A minibinder against acyl-coenzyme A thioesterase 13

The target was acyl-coenzyme A thioesterase 13 from Euthyneura, possibly a single domain of it: MALKNGGKLTFEAMKVLVADRVKTQGFENIFNKIKVVSGGNGQCCCELQVSPNMLNAAGTLHGGVTASLVDAVSTYALFTVGNGKPGSSVDLNVSFLKPVKPEDVLEISAKTLSCGSRIAFSSVDIKNKATGQLVAQGRHTKFVG

The starting design was an 86-residue minibinder: SLSAAARRRRERVVRELERMIRASEGQEDAESKARLRKELKAYIDKSGVSDEFKSDLMFLIRYALGSGDYSPERLIRNLRRYLALQ

Predicted complex (target, then binder):
Amino acid sequence: MALKNGGKLTFEAMKVLVADRVKTQGFENIFNKIKVVSGGNGQCCCELQVSPNMLNAAGTLHGGVTASLVDAVSTYALFTVGNGKPGSSVDLNVSFLKPVKPEDVLEISAKTLSCGSRIAFSSVDIKNKATGQLVAQGRHTKFVG
Amino acid sequence: SLSAAARRRRERVVRELERMIRASEGQEDAESKARLRKELKAYIDKSGVSDEFKSDLMFLIRYALGSGDYSPERLIRNLRRYLALQ
Repeated sequence: MALKNGGKLTFEAMKVLVADRVKTQGFENIFNKIKVVSGGNGQCCCELQVSPNMLNAAGTLHGGVTASLVDAVSTYALFTVGNGKPGSSVDLNVSFLKPVKPEDVLEISAKTLSCGSRIAFSSVDIKNKATGQLVAQGRHTKFVG
Repeated sequence: SLSAAARRRRERVVRELERMIRASEGQEDAESKARLRKELKAYIDKSGVSDEFKSDLMFLIRYALGSGDYSPERLIRNLRRYLALQ
């Protein structure tokens, strides 16, 4: 049978899509250096070197960037399951556990917790790559119907 | 593991998708995009490439056409990038 409902996105196709999204003039350009490390089966792991344009006035990672990473990387993970629609956010929740310094490299690990015909639920852990310490944790609920 | 014949078939498919997408430039209202999506799908369905390749192509196409900032050139570039990774 030919294609049905968008199907699953392979890791190679995910890399193409992510590169396109972060290189445009849109808001995702703030993390245009993001590197997709792995993906598939409702999961996506990315790495990001923090850069000066991501900092708040206190010189640590802006919480808005953290929240945007929860939003974006969970959406990338969702592309690998379900019908492939980007969906619309219903709820985005982020707990900020540790400050992130400009030298830090983030590891962003998203997984799809469930994906029905209309609603998808995801979780995201953001860690300091060098230490493995959890610096933020998020949940994302999307309408995908 | 992909044979030379299979690679050439994939190349022909992407070239034809490019031609079809370019032929639709300037016709980017919702009805025109829906029509293009159906035409691209019909071609891909009969193309003889693997189901995985078909699925990825259709994802990239549906995603691009569903975007508020749709650009035929960006879609073509992404299809070419995807082909190059195979």

The site centred on a target helix presenting nonpolar A13, V16 and L17 between acidic E12 and D20. Beside it lay the N-terminal loop, running to T10, as well as F79 and the loop from G84 to P86. The binder's third helix supplied polar groups to the N-terminal loop and hydrophobic ones around L17, while its fourth helix lay along the target from E12 to D20.

All structures and binding outcomes described here came from computer models of the complex, not from measurement. In each round, edits were made to the parent, the best binder so far, and the variant was compared with it.

Round 1 combined S55W, Y63W and R81F, and the variant was predicted to bind far worse. In the parent, S55 hydrogen-bonded to the backbone of target K8, Y63 rested against target L17, R21 and F79 with a hydrogen bond to R21, and R81 met target V16. The variant could not be placed reliably. Bulky rings may have crowded the interface, but no single edit could be blamed.

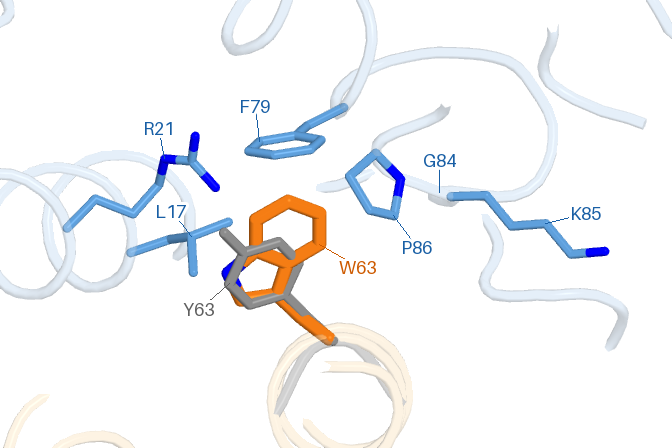
Y63W laid onto the parent's pose near target L17, R21 and F79, with the old side chain gray, the new one orange and target residues blue. Dashes in these pictures mark polar contacts in a single prediction; only those that persist from model to model count as bonds in the text.

Round 2 tried D51Q, Y63F and Y82K, and predicted affinity fell sharply. D51 had only grazed target M1, whereas Y82 had covered target A13. Phenylalanine lacked the hydroxyl that Y63 could offer target R21, and lysine replaced the ring at 82 with a flexible, charged chain. Either loss might have mattered, though the variant gave no trustworthy pose to inspect.

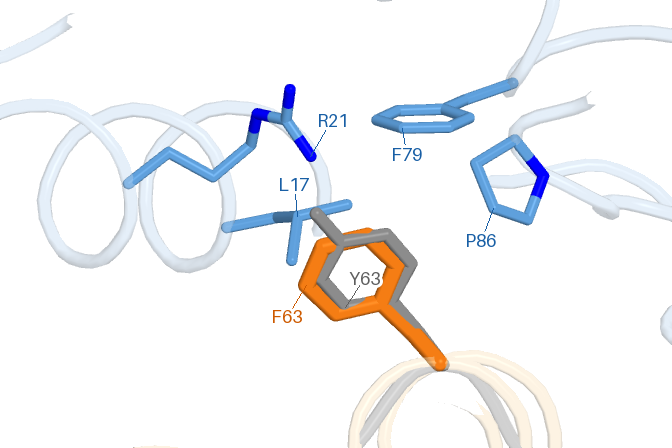
Y63F laid onto the parent's pose near target L17, R21, F79 and P86.

Round 3 paired S55N with N78S, and the variant was predicted to bind better. N55 preserved the hydrogen bond to the backbone of target K8. The shorter S78 gave up asparagine's hydrogen bond to target D20 and only brushed V16 and D20, while binder L60 gained contact with V16. The helices may have settled together more closely. Both edits entered the parent.

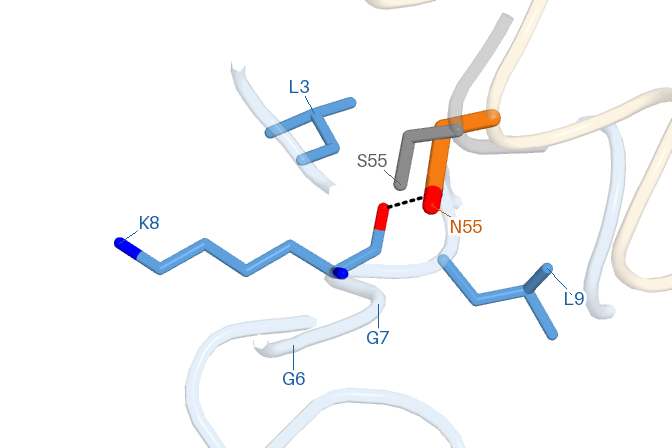
S55N beside the target loop from G6 to L9.

Round 4 introduced E52D and R81E, which together were predicted to destabilize the complex. Position 52 still lay against target T10, and position 81 against target V16. One side chain had been shortened and the other reversed in charge, but the unchanged contacts did not explain the decline. Neither edit was kept.

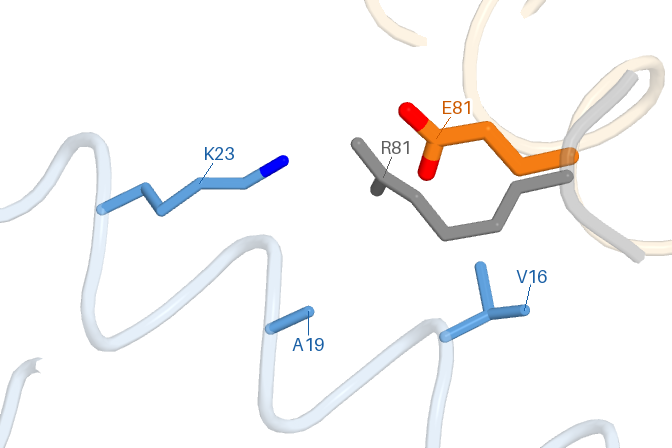
R81E near target V16, A19 and K23.

Round 5 tested R74I alone, and it was predicted to be severely damaging. R74 had formed a salt bridge with target D20 and touched target T24. Isoleucine had neither the charge nor the reach to replace it, and no dependable pose emerged. The result suggested that pairing a positive charge with D20 helped anchor this end of the interface.

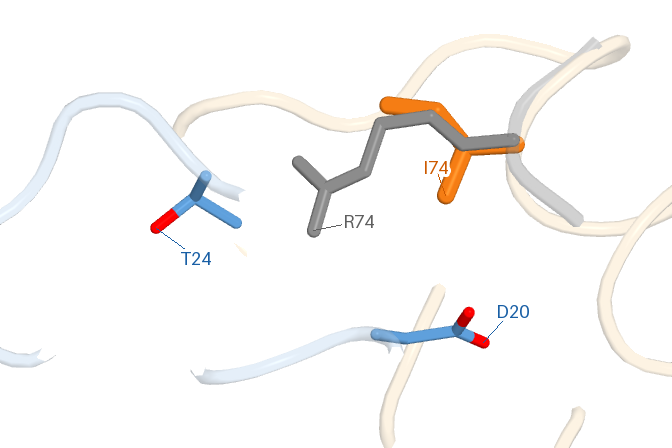
R74I near target D20 and T24.

In round 6, E52Q, K54R and D56E gave a lower predicted affinity. D56 had hydrogen-bonded to both the side chain and backbone of target T10 and touched A13. E56 retained only the backbone bond and leaned against target L9. Q52 left T10, binder N55 lost its bond to target K8, and position 54 remained out of contact. The longer acid probably fitted this polar network less well, although it was not tested alone.

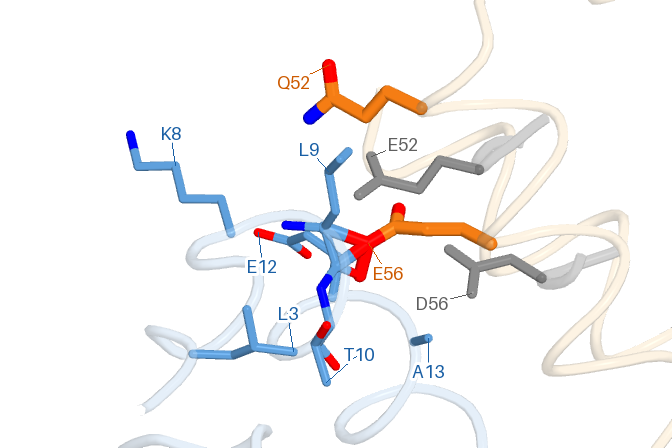
D56E and E52Q near target K8, L9, T10 and A13.

Round 7 brought M20R, M58I and A64I, and predicted affinity rose. None of the old residues had steadily touched the target, and among the new ones only I64 did, reaching target D20. Its larger side chain plausibly filled spare room, although the other edits might have acted through the binder's fold. The gain came despite binder R74 now lying near the like charge of target R21. All three edits were carried forward.

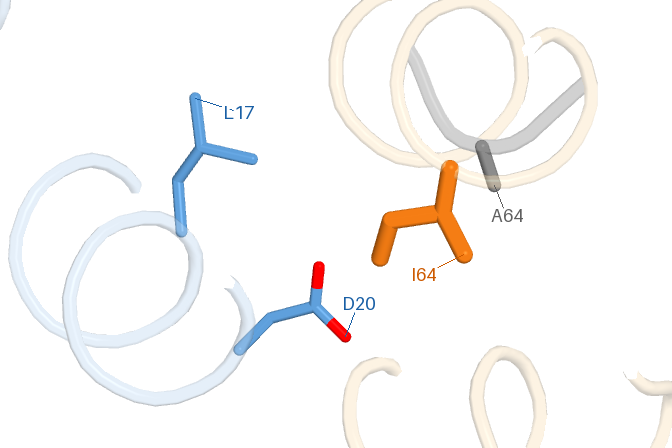
A64I beside target L17 and D20.

Round 8 combined N55M, L60T and D69N, a set predicted to destabilize the complex greatly. Methionine lacked the amide with which N55 could bond to the target backbone, and threonine was smaller and more polar than the leucine covering target V16 and L17. D69 had merely skimmed target T24 and Q25. The first two edits were the likelier causes, but the variant's placement was too uncertain to tell.

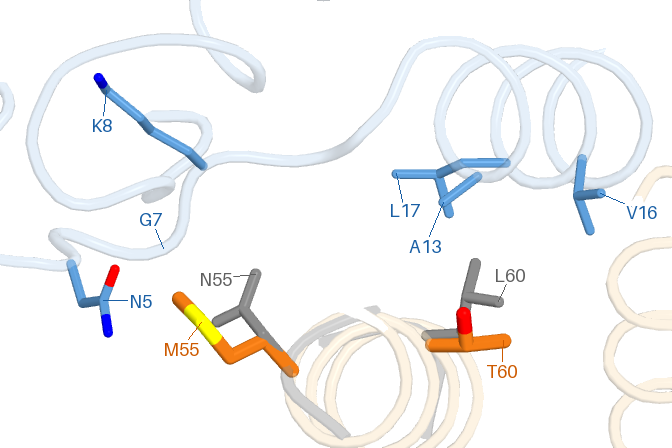
N55M and L60T laid onto the parent's pose near target G7, K8, V16 and L17.

Round 9 tried N55Y and S78W, and the variant was predicted to bind worse. Y55 spread across the target loop from L3 to L9, hydrogen-bonding to the backbone of G7 in place of K8. W78 covered target V16 and A19 and hydrogen-bonded to D20. However, binder F59 lost target G7, and I64 lost D20. The rings seemed to win their contacts at their neighbours' expense.

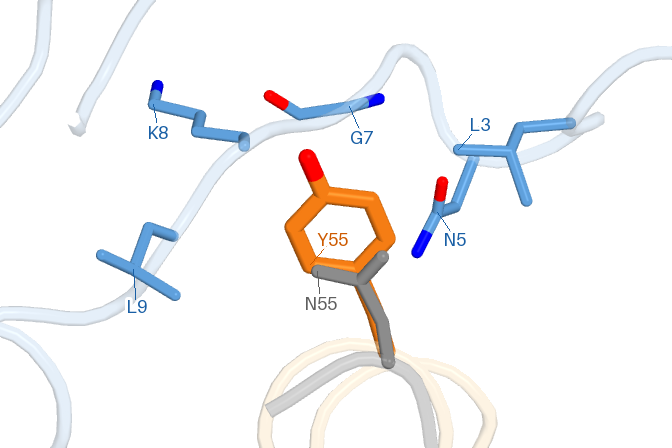
N55Y among target L3, N5, G7, K8 and L9.

With E52L, D56Y and Y82R in round 10, predicted affinity was far lower. The edits removed the side chains gathered at target T10, including the hydrogen-bonding aspartate, and the ring that spanned target E12, A13 and V16. No reliable complex was obtained. Tyrosine was probably a poor fit where a short acid had sat, but its effect could not be separated from the others.

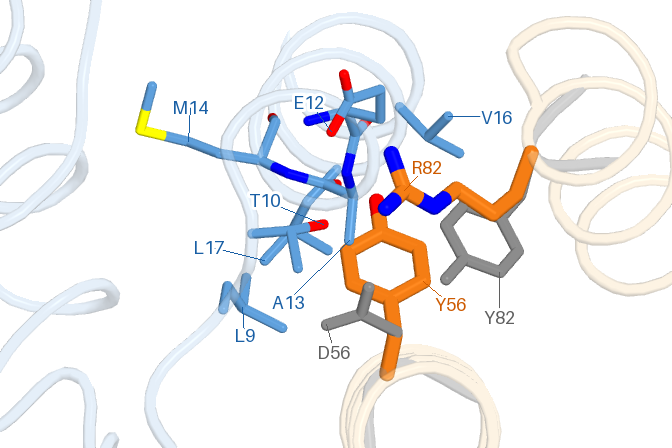
D56Y and Y82R laid onto the parent's pose near target T10, E12, A13 and V16.

Round 11 made the single edit E52Y, which was predicted to be damaging. Glutamate had rested against target T10, whereas tyrosine hardly reached it and found no other partner. A flexible acid apparently suited this spot better than a rigid ring, and E52 stayed.

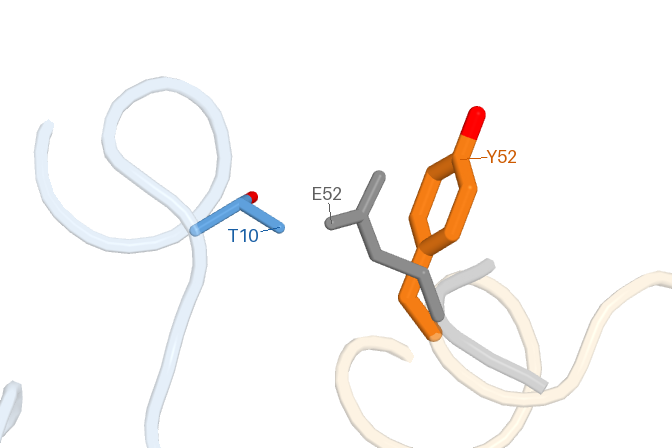
E52Y beside target T10.

Round 12 combined F59K, D69L and R81W, and the variant was predicted to bind much worse. F59 had occupied a largely nonpolar patch formed by target G7, L9, L17, F79 and G84. D69 had been marginal, and R81 had touched target V16 and A19. Burying lysine's charge in that patch could have been costly, although the combined edits and lack of a credible pose left this unproven.

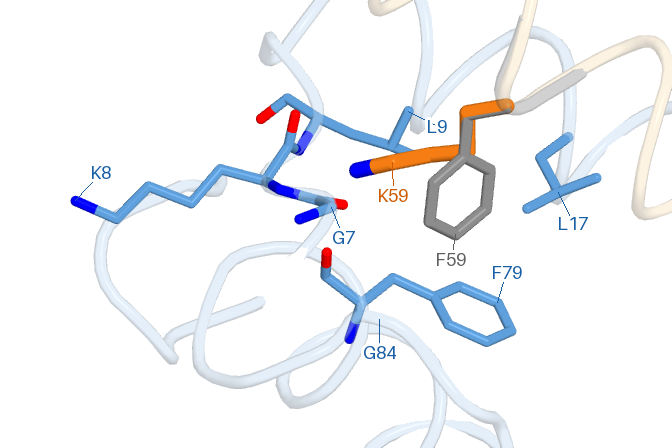
F59K laid onto the parent's pose near target L9, L17, F79 and G84.

Round 13 tested F59P, which was predicted to be tolerated, with little change in affinity. Proline kept only target G7 and L9, but binder Y63 gained target L9, G84 and K85 while leaving R21. Binder E52 lost target T10, and N55 lost its backbone bond. The tyrosine may have compensated for the missing ring, despite proline's tendency to disturb helices. The parent was retained.

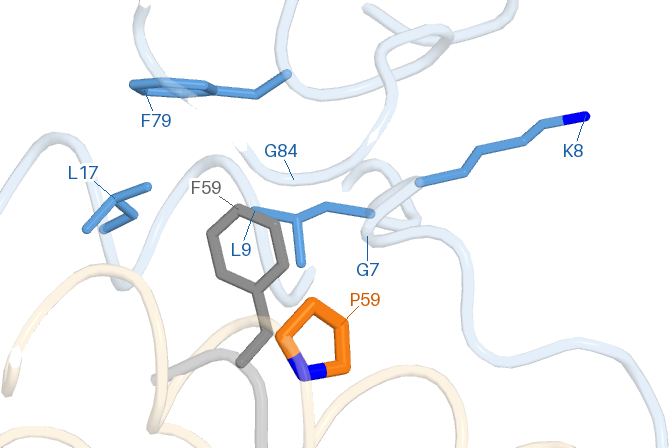
F59P near target G7, L9, L17 and F79.

In round 14, N55W left predicted affinity about the same. Tryptophan exchanged the hydrogen bond to target K8 for contact with L3, G6 and G7, and binder F59 lost G7. The new surface appeared to offset the losses, which suggested that tryptophan here had not by itself caused the decline in round 1. The edit was not adopted.

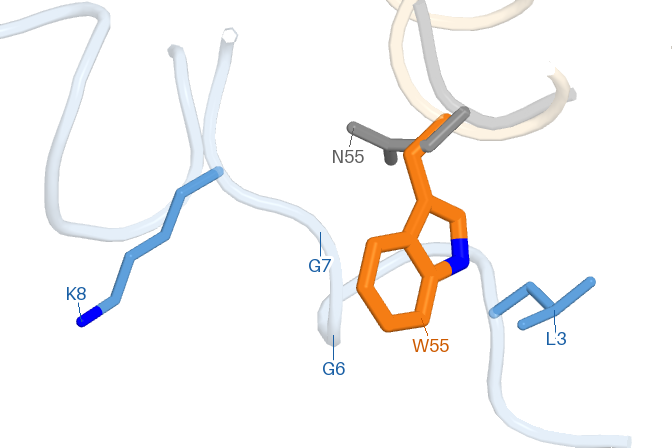
N55W near target L3, G6, G7 and K8.

Round 15 tested F59M, and it was predicted to stabilize the complex. Methionine held target G7 and L9 but relinquished L17, F79 and G84. Binder Y63 left target R21 and hydrogen-bonded to the backbone of G84, L60 gained target A13, and N55 gained target N5. Binder R74 also no longer lay close to R21. A slimmer, flexible nonpolar chain seemingly let its neighbours fit better, without proline's backbone constraint. This variant became the parent.

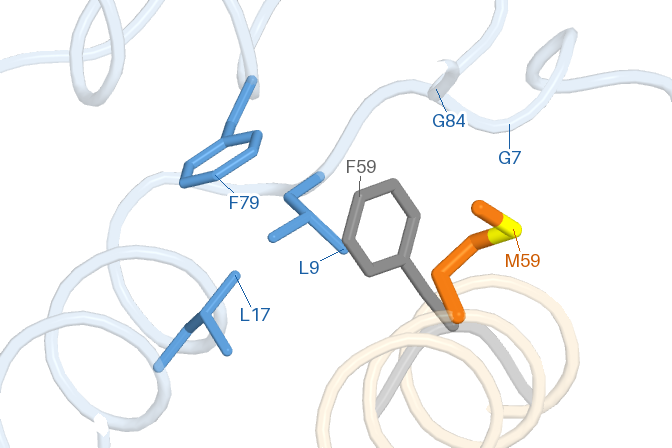
F59M near target G7, L9, L17 and F79.

Round 16 introduced S24A, D45E and G48N, and predicted affinity was essentially unchanged. None of these positions had been in steady contact, and afterwards only E45 faintly touched target M1. Their remoteness from the main interface fitted the neutral result, and the edits were set aside.

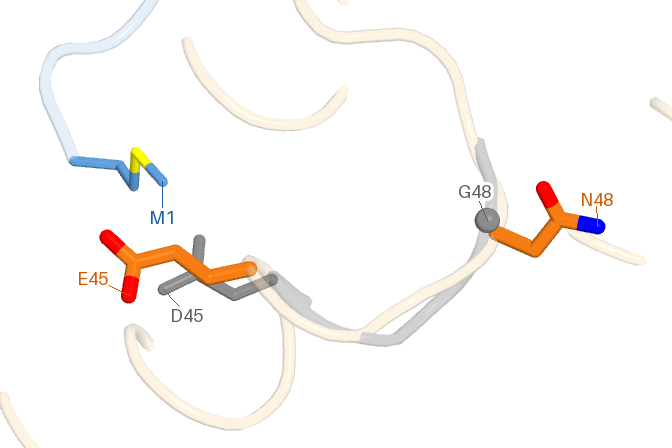
D45E and G48N, shown with target M1.

Round 17 combined R62K, G68V and R81E, and predicted affinity was higher. Position 62 lost its slight contact with target K85, and position 68 stayed clear of the target. R81 had lain near the positive charge of target K23, and glutamate removed that clash while keeping contact with V16. Relief of repulsion was a plausible cause, but R81E was never isolated and had been part of a predicted decline in round 4, with a different parent and partner edit. All three edits were kept.

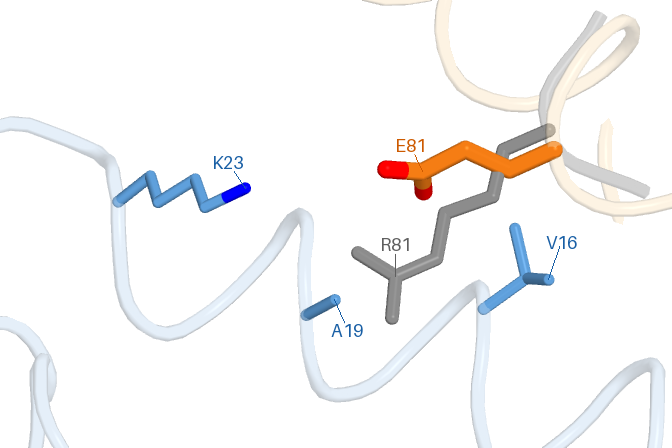
R81E near target V16, A19 and K23.

Round 18 tested N55F, and predicted affinity fell steeply. By now N55 nestled against target L3, N5 and G7 and hydrogen-bonded to the backbone of G7 and K8. Phenylalanine touched G7, K8 and L9 but made neither bond. Binder M59, D69 and E81 also lost their links to target G7, Q25 and V16, respectively, suggesting a wider shift. Since tryptophan had been tolerated in an earlier parent, the cost probably depended on both the particular ring and its surroundings.

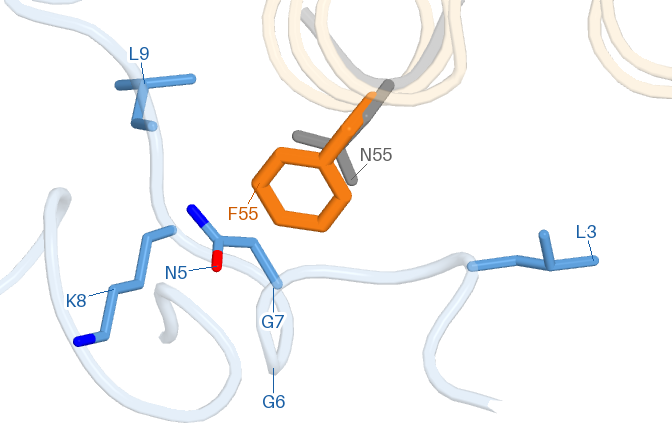
N55F near target L3, N5, G7, K8 and L9.

Round 19 tried I58S, which was predicted to be neutral. Isoleucine had touched target L3, while serine made no lasting contact. That hydrophobic contact appeared dispensable, perhaps because binder N55 and M59 also met L3. The parent stood.

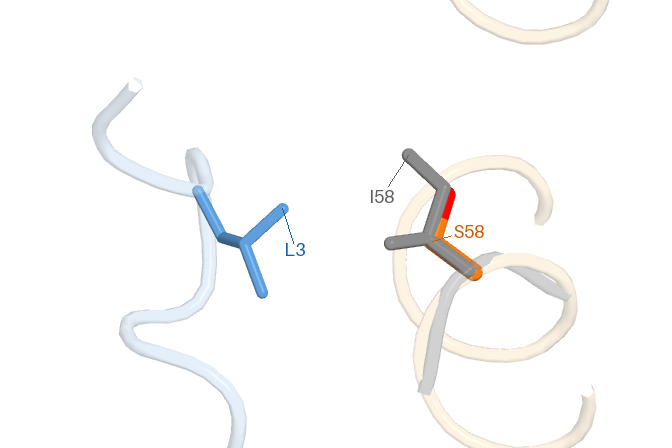
I58S beside target L3.

The best design overall came from round 17 and carried M20R, S55N, M58I, F59M, R62K, A64I, G68V, N78S and R81E. It had a confidently modelled interface and was predicted to bind far better than the start. Its sequence was: SLSAAARRRRERVVRELERRIRASEGQEDAESKARLRKELKAYIDKSGVSDEFKNDLIMLIKYILGSVDYSPERLIRSLREYLALQ

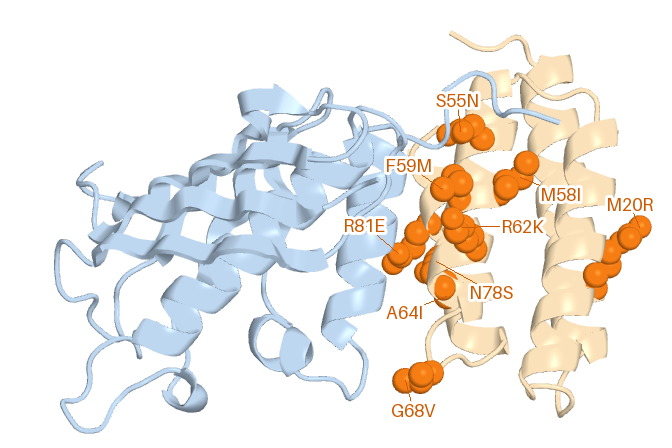
The final complex, with the target pale blue, the binder pale orange and side chains that differ from the start as orange spheres.

The predictions favored a binder with polar anchors on either side of a hydrophobic centre. At the target's N-terminal loop, they favored asparagine at binder position 55 for the backbone of G7 and K8, and aspartate at 56 and glutamate at 52 for T10. At the other end, they favored arginine at 74 paired with target D20. Between these, flexible M59 suited target L3, G7 and L9, while L60 covered A13 and L17, Y63 met L17, F79 and the G84 backbone, and Y82 spanned E12, A13 and V16. Support for binder positions 56, 60, 63 and 82 came only from combined edits, as did that for isoleucine at 64, serine at 78 and glutamate at 81.

The clearest things to avoid, by these predictions, were a nonpolar replacement for R74, phenylalanine at 55 and tyrosine at 52, with a charge at 59 also suspect. Added bulk and extra contacts were no guarantee of higher predicted affinity. The models favored side chains that fitted their own patch of the target and left their neighbours room to do the same.